# Minibinder design against the ribonuclease 3 DRBM domain

The target was the DRBM domain of ribonuclease 3 from Nitratiruptor sp.

Target sequence: DFKTALQEFTQAHYGITPTYKLLGSSGPDHKKEFEVAVLLHEETISTAKGRSKKAAQQEAAKEALKILKA

Starting minibinder: DNIELIERLEKIMERLAKRLIKLLEKAEKGGADEETIEKIERTARVLRVFFRIFQRTVKKNPSYREKKEVKKFERMVRRLLRRVKRLEKKVSQ

Computed backbone of the complex, before any changes:
Amino acid sequence: DFKTALQEFTQAHYGITPTYKLLGSSGPDHKKEFEVAVLLHEETISTAKGRSKKAAQQEAAKEALKILKA
Amino acid sequence: DNIELIERLEKIMERLAKRLIKLLEKAEKGGADEETIEKIERTARVLRVFFRIFQRTVKKNPSYREKKEVKKFERMVRRLLRRVKRLEKKVSQ
């Protein structure tokens, strides 16, 4: 679970809990796509899209981990 | 107190930003692979985000000048320094 992994990582290394912001949705109703940002102290680390808000959050967390661990 | 450490961390982060700009230029001119370029860019992104957090929290808020919060930023800066050094070595090879 990338959201859990991100929270554990940022808490351990920075003492910060990540937050998520819905940026919007797009696409036809049967293929609706959501975009979410991951933030640390109001600073955006990554964004990602998914078929649901939860899926977009997981993808954004995965990208945030890649960026923070690079 | 932590005033000297905070000032030192700010200077290190400023110098790391300059090093990353030069490193990206060198890597691009030297034809470094896409993965290496991405790592440099990601490192610059992390530094930018944490520098902004540092300015908003540790530097401007006296309650964040306590040892624990400053030590967490010190560890993050040292991690970034090691990452930049590894990337510089890779680009030079």

All structures and binding effects described here were computed, and none were measured.

## Helix 2 and the target's C-terminal helix

The first mutant, R42K+F50G+R79K, lowered predicted affinity relative to the starting design and could not be placed reliably on the target. In the binder's helix 2, R42 had rested on target I67 and A70, and F50 on target Y14 and L40, while R79 in helix 3 made only glancing contact. Glycine removes the aromatic ring and tends to destabilize helices, so F50G was the likeliest cause.

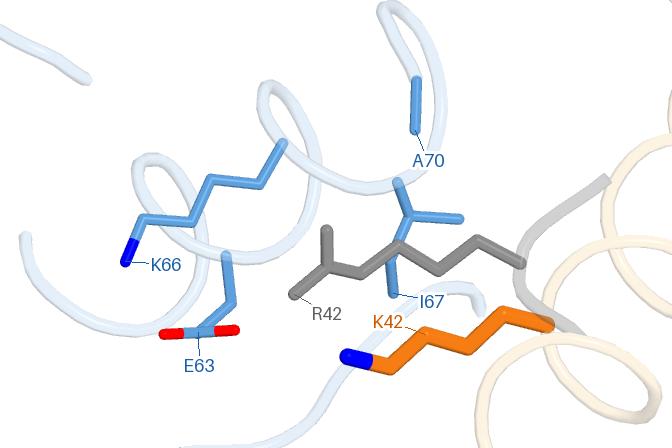
R42K near target E63, K66, I67 and A70, with the old side chain in gray, the new one in orange and target residues in blue. Each close-up shows one of several predicted models, with close polar atoms joined by dashes; the text counts only contacts that most of the models share.

With R42Q+F51K, predicted affinity rose, and this mutant became the current lead. Glutamine kept the contact with target I67 while removing a positive charge beside target K66, which may have eased repulsion. Binder position 51 had no steady contact before or after. The pose also shifted: binder R48 gained a salt bridge to target E43 and V49 reached target L40, while R45 and V46 left target I67 and F50 left L40.

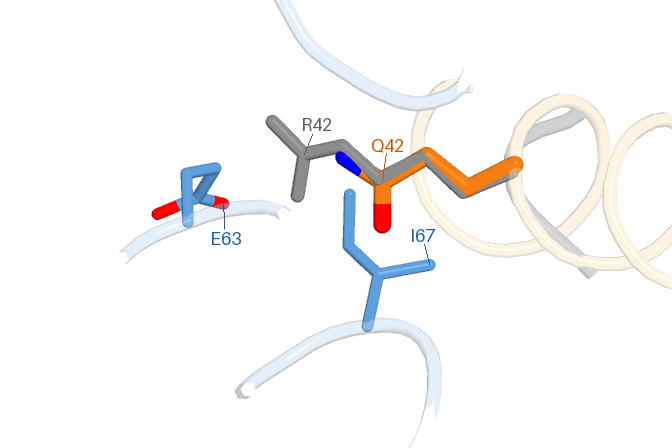
R42Q with target E63 and I67, the old binder overlaid on the new pose.

## Arginines and packing around target E43 and A70

Predicted affinity fell sharply for R48D+R86W, which had no dependable pose. Aspartate replaced the salt-bridging partner of target E43 with a like charge, a plausible source of repulsion. Binder R86, in helix 3, had only brushed target A70.

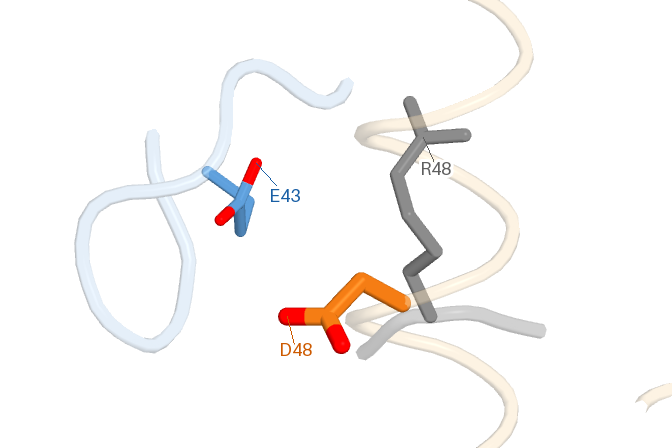
R48D beside target E43.

R48Q+R83H also caused a large decrease in predicted affinity and left the pose uncertain. Glutamine could not preserve the salt bridge to target E43. Binder R83 had hydrogen-bonded to the backbone of target I67 and lain against A70, a reach that histidine may have lacked.

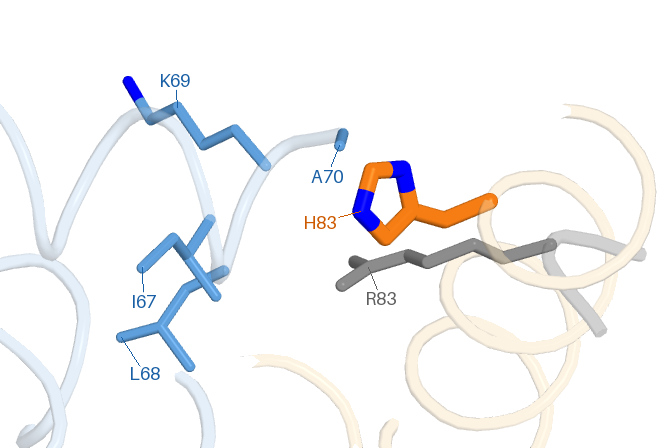
R83H with target I67, L68, K69 and A70.

For R45Y+V49Y, predicted affinity dropped steeply, with no convincing placement on the target. Binder R45 had only grazed target T44 and I45, but V49 had nestled among target L40, E43 and I45. A tyrosine ring may have been too large for that space.

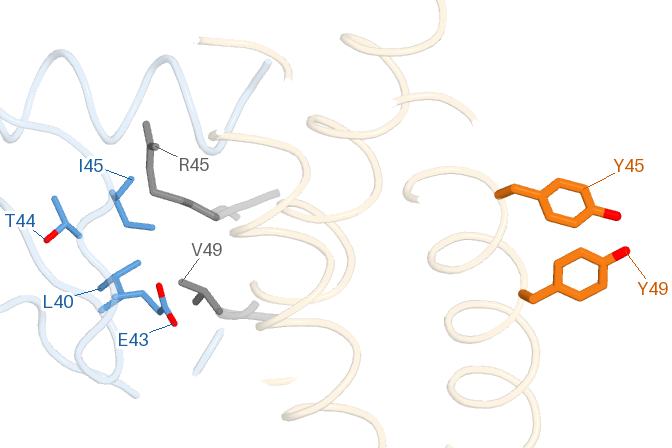
R45Y+V49Y overlaid on the earlier pose, with target L40, E43, T44 and I45.

## The ends of the helix 2 contact face

Q42E+R56P left predicted affinity about the same, and the current lead stayed. The new glutamate still touched target I67, though it sat near the like charge of target E63. Proline gave up most of R56's contact with target H41, and binder R52 stopped packing against target E43. The contacts did not explain why these changes were tolerated.

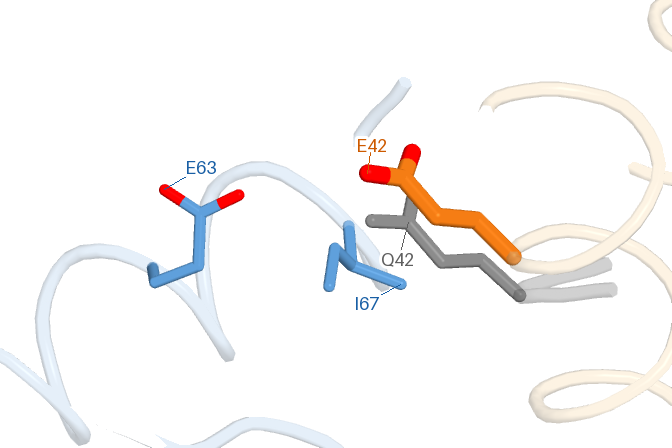
Q42E between target E63 and I67.

## The target's H41 loop and E43

Predicted affinity decreased with R48S+R52L, and no reliable pose emerged. Both helix 2 arginines had formed salt bridges with target E43, and R52 had also hydrogen-bonded to the backbone of target H41. Neither new side chain could pair with the acid, which probably weakened this patch.

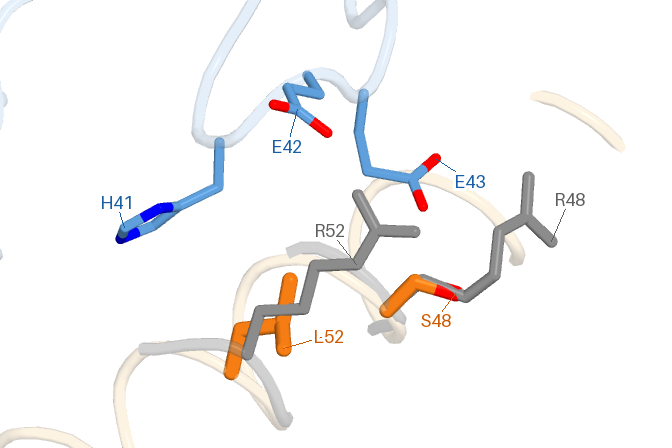
R48S+R52L with target H41, E42 and E43.

The R52S+R83K mutant likewise fell in predicted affinity and had no well-defined pose. Serine removed one salt bridge to target E43. Lysine kept the charge at binder position 83, but offers fewer hydrogen-bonding options than arginine for the backbone of target I67. Either swap could have been responsible.

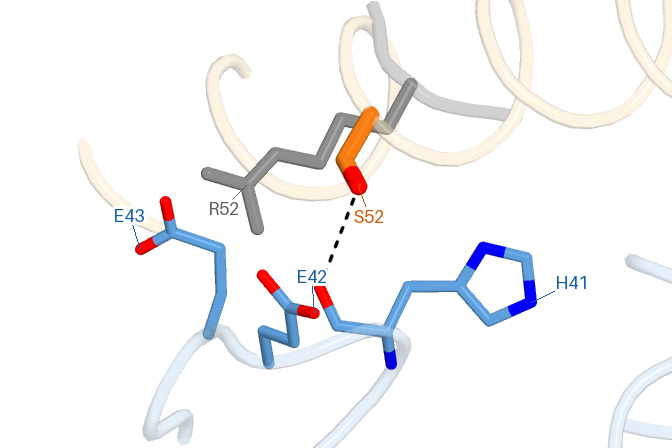
R52S with target H41, E42 and E43.

## The middle of helix 2 and target Y14

R45T+F50L+R79L made no appreciable difference to predicted affinity and was not kept. Threonine settled against target I45, and L50 maintained the phenylalanine's contact with target Y14, suggesting that an aromatic ring was unnecessary there. L79 had no steady partner. Binder R83 gained a hydrogen bond to the backbone of target L68, while V49 lost target I45 and R56 lost target H41.

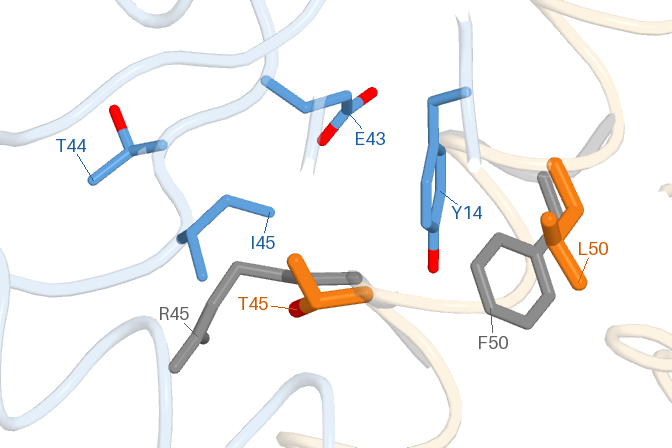
R45T+F50L with target Y14, E43, T44 and I45.

Predicted affinity went down for R45K+I53M+K72Y. Binder I53 had sat against target Y14, I16 and H41, whereas methionine met L40, H41 and E43 in a shifted pose. Y72, in helix 3, reached target Y14 and G15, and K45 remained peripheral. These new contacts apparently did not make up for lost packing of binder R48, V49 and R52 against target E43, L40 and H41, respectively.

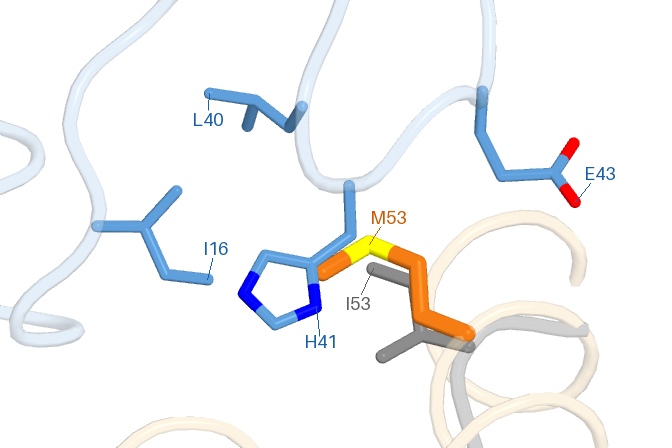
I53M with target I16, L40, H41 and E43, the old binder overlaid on the new pose.

## Helix 3 and the target's C-terminus

A large fall in predicted affinity followed R79E+R83L, along with the loss of a reliable pose. Leucine's side chain could not replace the hydrogen bond from R83 to the backbone of target I67. Binder R79 had only skimmed target K69 and A70, but an acid there may have been unwelcome, since the C-terminal end of a helix exposes carbonyl oxygens that favor positive neighbors.

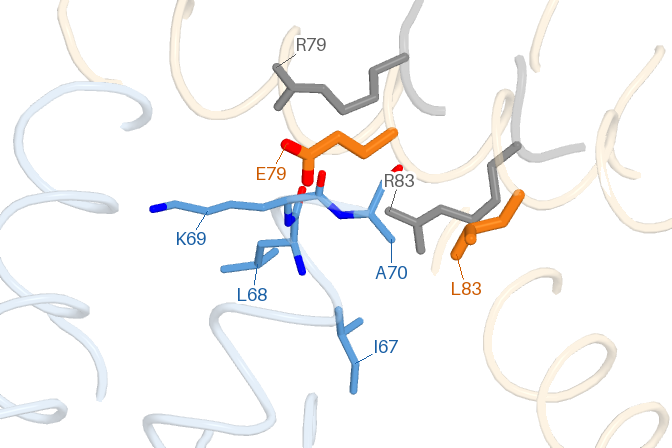
R79E+R83L overlaid on the earlier pose, with target I67, L68, K69 and A70.

## Binder positions facing target H41 and E43

R48Q+R52S reduced predicted affinity. Q48 was left at the fringe of target E43, and S52 hydrogen-bonded to target H41 without reaching the acid. With neither position supplying a salt bridge, that hydrogen bond seemed to be insufficient compensation.

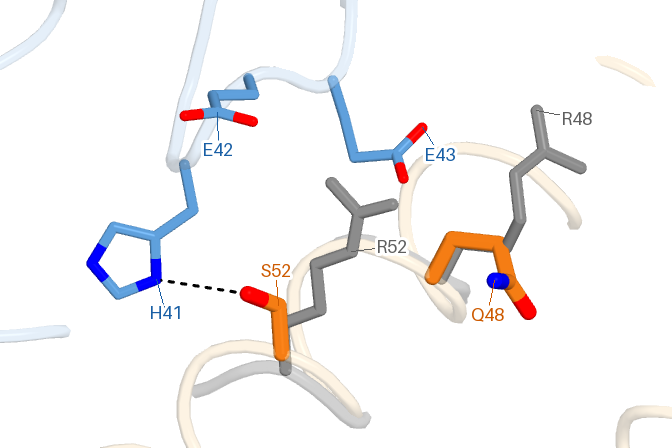
R48Q+R52S with target H41, E42 and E43.

Predicted affinity increased with R52G+R56E+K72R, making it the current lead. Glycine gave up R52's salt bridge to target E43, but E56 added a hydrogen bond to target H41. R72 lay against target H13 and Y14, where lysine had merely grazed A12, and binder R83 gained a hydrogen bond to the backbone of target L68. R52 was evidently dispensable in this combination, perhaps because R48 was retained and new contacts formed nearby.

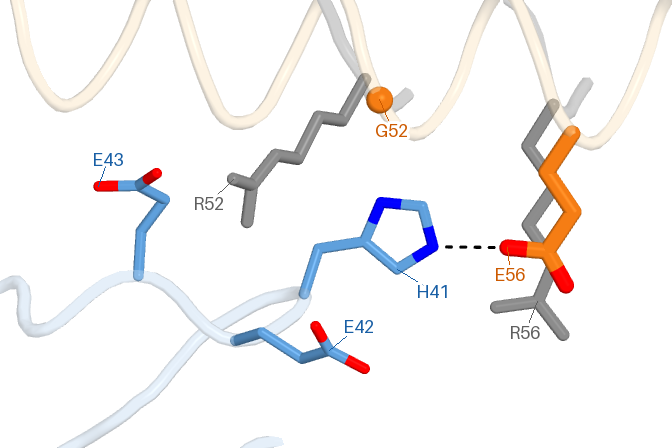
R52G+R56E with target H41, E42 and E43.

## The interface rim near target T44 and A70

With R45A+R86M, predicted affinity declined. Binder position 45 touched the target strand around T44 only lightly as either residue. In the current lead, however, R86 hydrogen-bonded to the backbone of target A70, and methionine made no steady contact. That lost bond offered the more direct explanation.

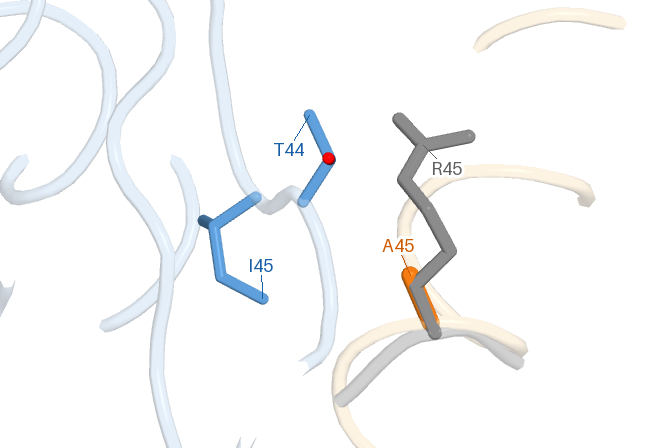
R45A beside target T44 and I45.

## The patch around target H13 and Y14

I53L+M76E raised predicted affinity and was carried forward as the current lead. Leucine kept the contacts with target I16 and H41 and added Y14, suggesting a better fit for its shape. In helix 3, glutamate preserved methionine's packing against target Y14 and also touched and hydrogen-bonded to H13. Binder R45 engaged target E43 and the I45 backbone, while R79 took over from R83 in bonding to the backbone of target L68.

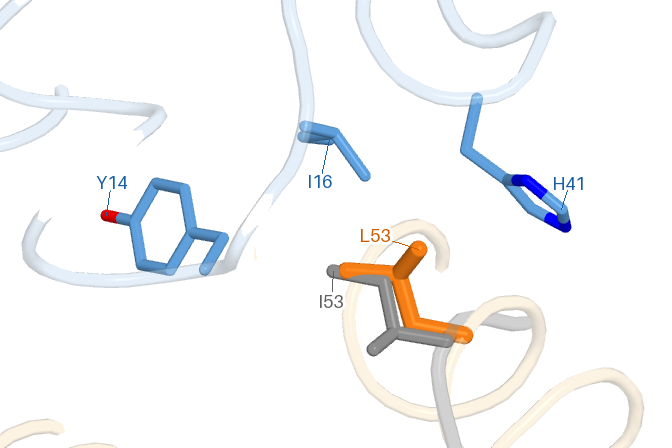
I53L with target Y14, I16 and H41.

Predicted affinity fell a long way for R45H+V49P+R72E, and the pose became uncertain. Binder R45 had hydrogen-bonded to the backbone of target T44 and I45, V49 had rested on target L40 and E43, and R72 on target H13. All these contacts were put at risk, and proline may also have distorted helix 2 at the center of the interface.

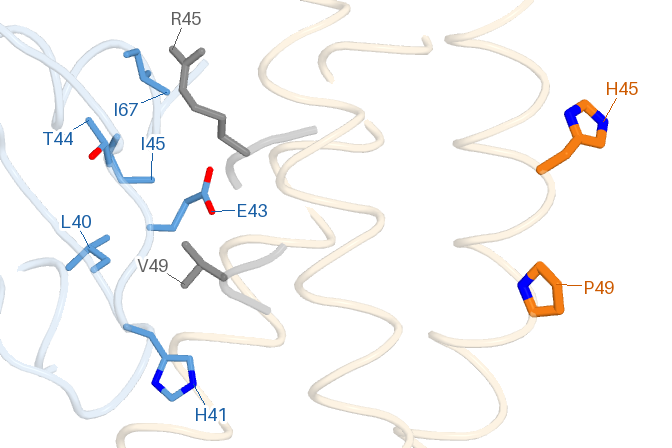
R45H+V49P overlaid on the earlier pose, with target L40, H41, E43, T44, I45 and I67.

Q42F+E56Q+E76S brought a steep decrease in predicted affinity. Serine lost E76's contacts with target H13 and Y14, and Q56 met target E42 instead of H41. F42 lay against target K66 and I67 in a shifted pose that drew binder V46, V49 and F50 onto the target's C-terminal helix and pulled R45 off the strand. The added nonpolar packing apparently could not replace the lost hydrogen bonds.

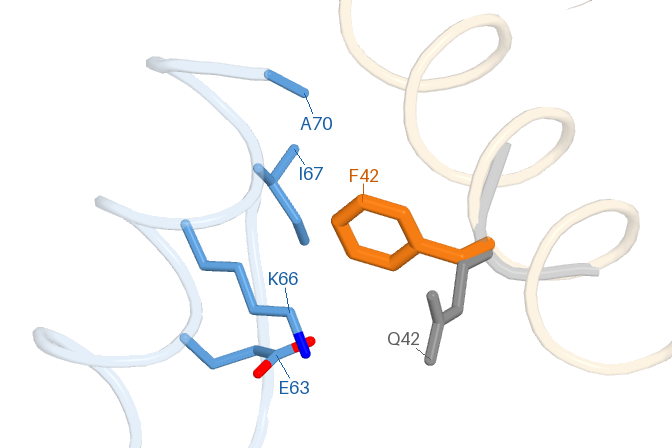
Q42F with target E63, K66, I67 and A70, the old binder overlaid on the new pose.

For D1S+F50I, predicted affinity rose, and the mutant became the current lead. Binder position 1 had no steady target contact as either residue, and isoleucine packed against target Y14 as phenylalanine had. Binder R45 lost its contacts with target E43 and the I45 backbone, and R79 lost a hydrogen bond to the backbone of target K69. The contacts did not account for the gain.

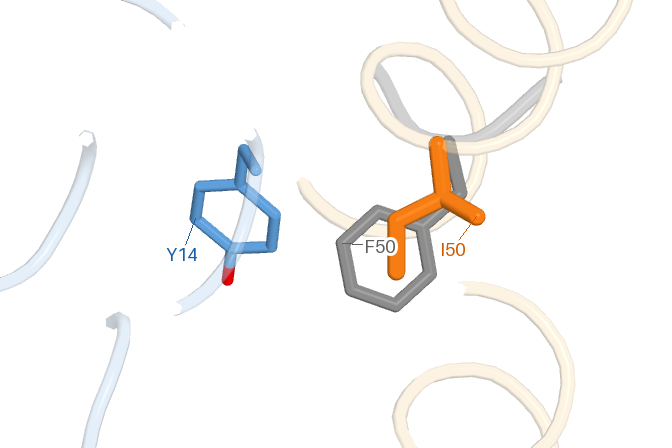
F50I beside target Y14.

## The final design and the target's preferences

The best design combined D1S+R42Q+F50I+F51K+R52G+I53L+R56E+K72R+M76E. Its predicted affinity was far higher than that of the starting design, and its interface was modelled with confidence.

Final sequence: SNIELIERLEKIMERLAKRLIKLLEKAEKGGADEETIEKIEQTARVLRVIKGLFQETVKKNPSYREKKEVKRFEREVRRLLRRVKRLEKKVSQ

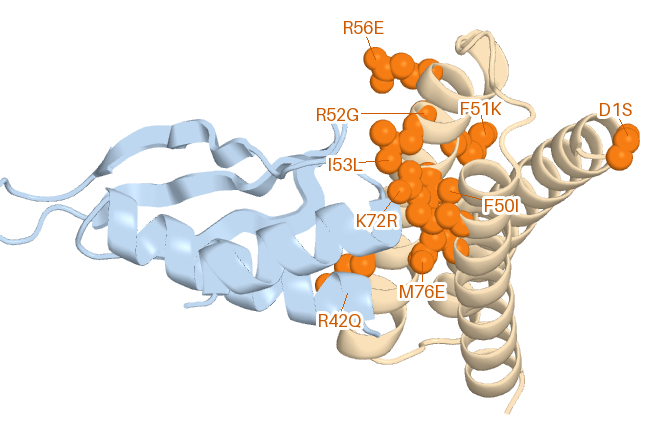
The final complex, with the target in pale blue, the binder in pale orange and side chains that differ from the start as orange spheres.

Every mutant combined swaps, so preferences at single positions remained inferences. The predictions favored a nonpolar center on binder helix 2: V46 against target L68, a compact V49 against L40 and E43, I50 against Y14, and L53 among Y14, I16 and H41.

Around that center, they favored binder R48 paired with target E43, and R83 bonded to the backbone at the end of the target's C-terminal helix. Every mutant that replaced either arginine fell in predicted affinity. Glutamates at binder positions 56 and 76 suited target H41 and H13, with R72 also resting on H13, and a neutral glutamine at 42 suited target I67. Binder R45 and R79 added hydrogen bonds to the target backbone but were replaceable in one combination, and position 52 accepted glycine alongside E56 and R72.

The predictions argued against removing or reversing the charge at binder position 48, replacing R83 or R86, placing tyrosine or proline at 49 or glycine at 50, and adding bulky aromatic contacts at 42 or 72 when the pose shifted at the expense of existing contacts.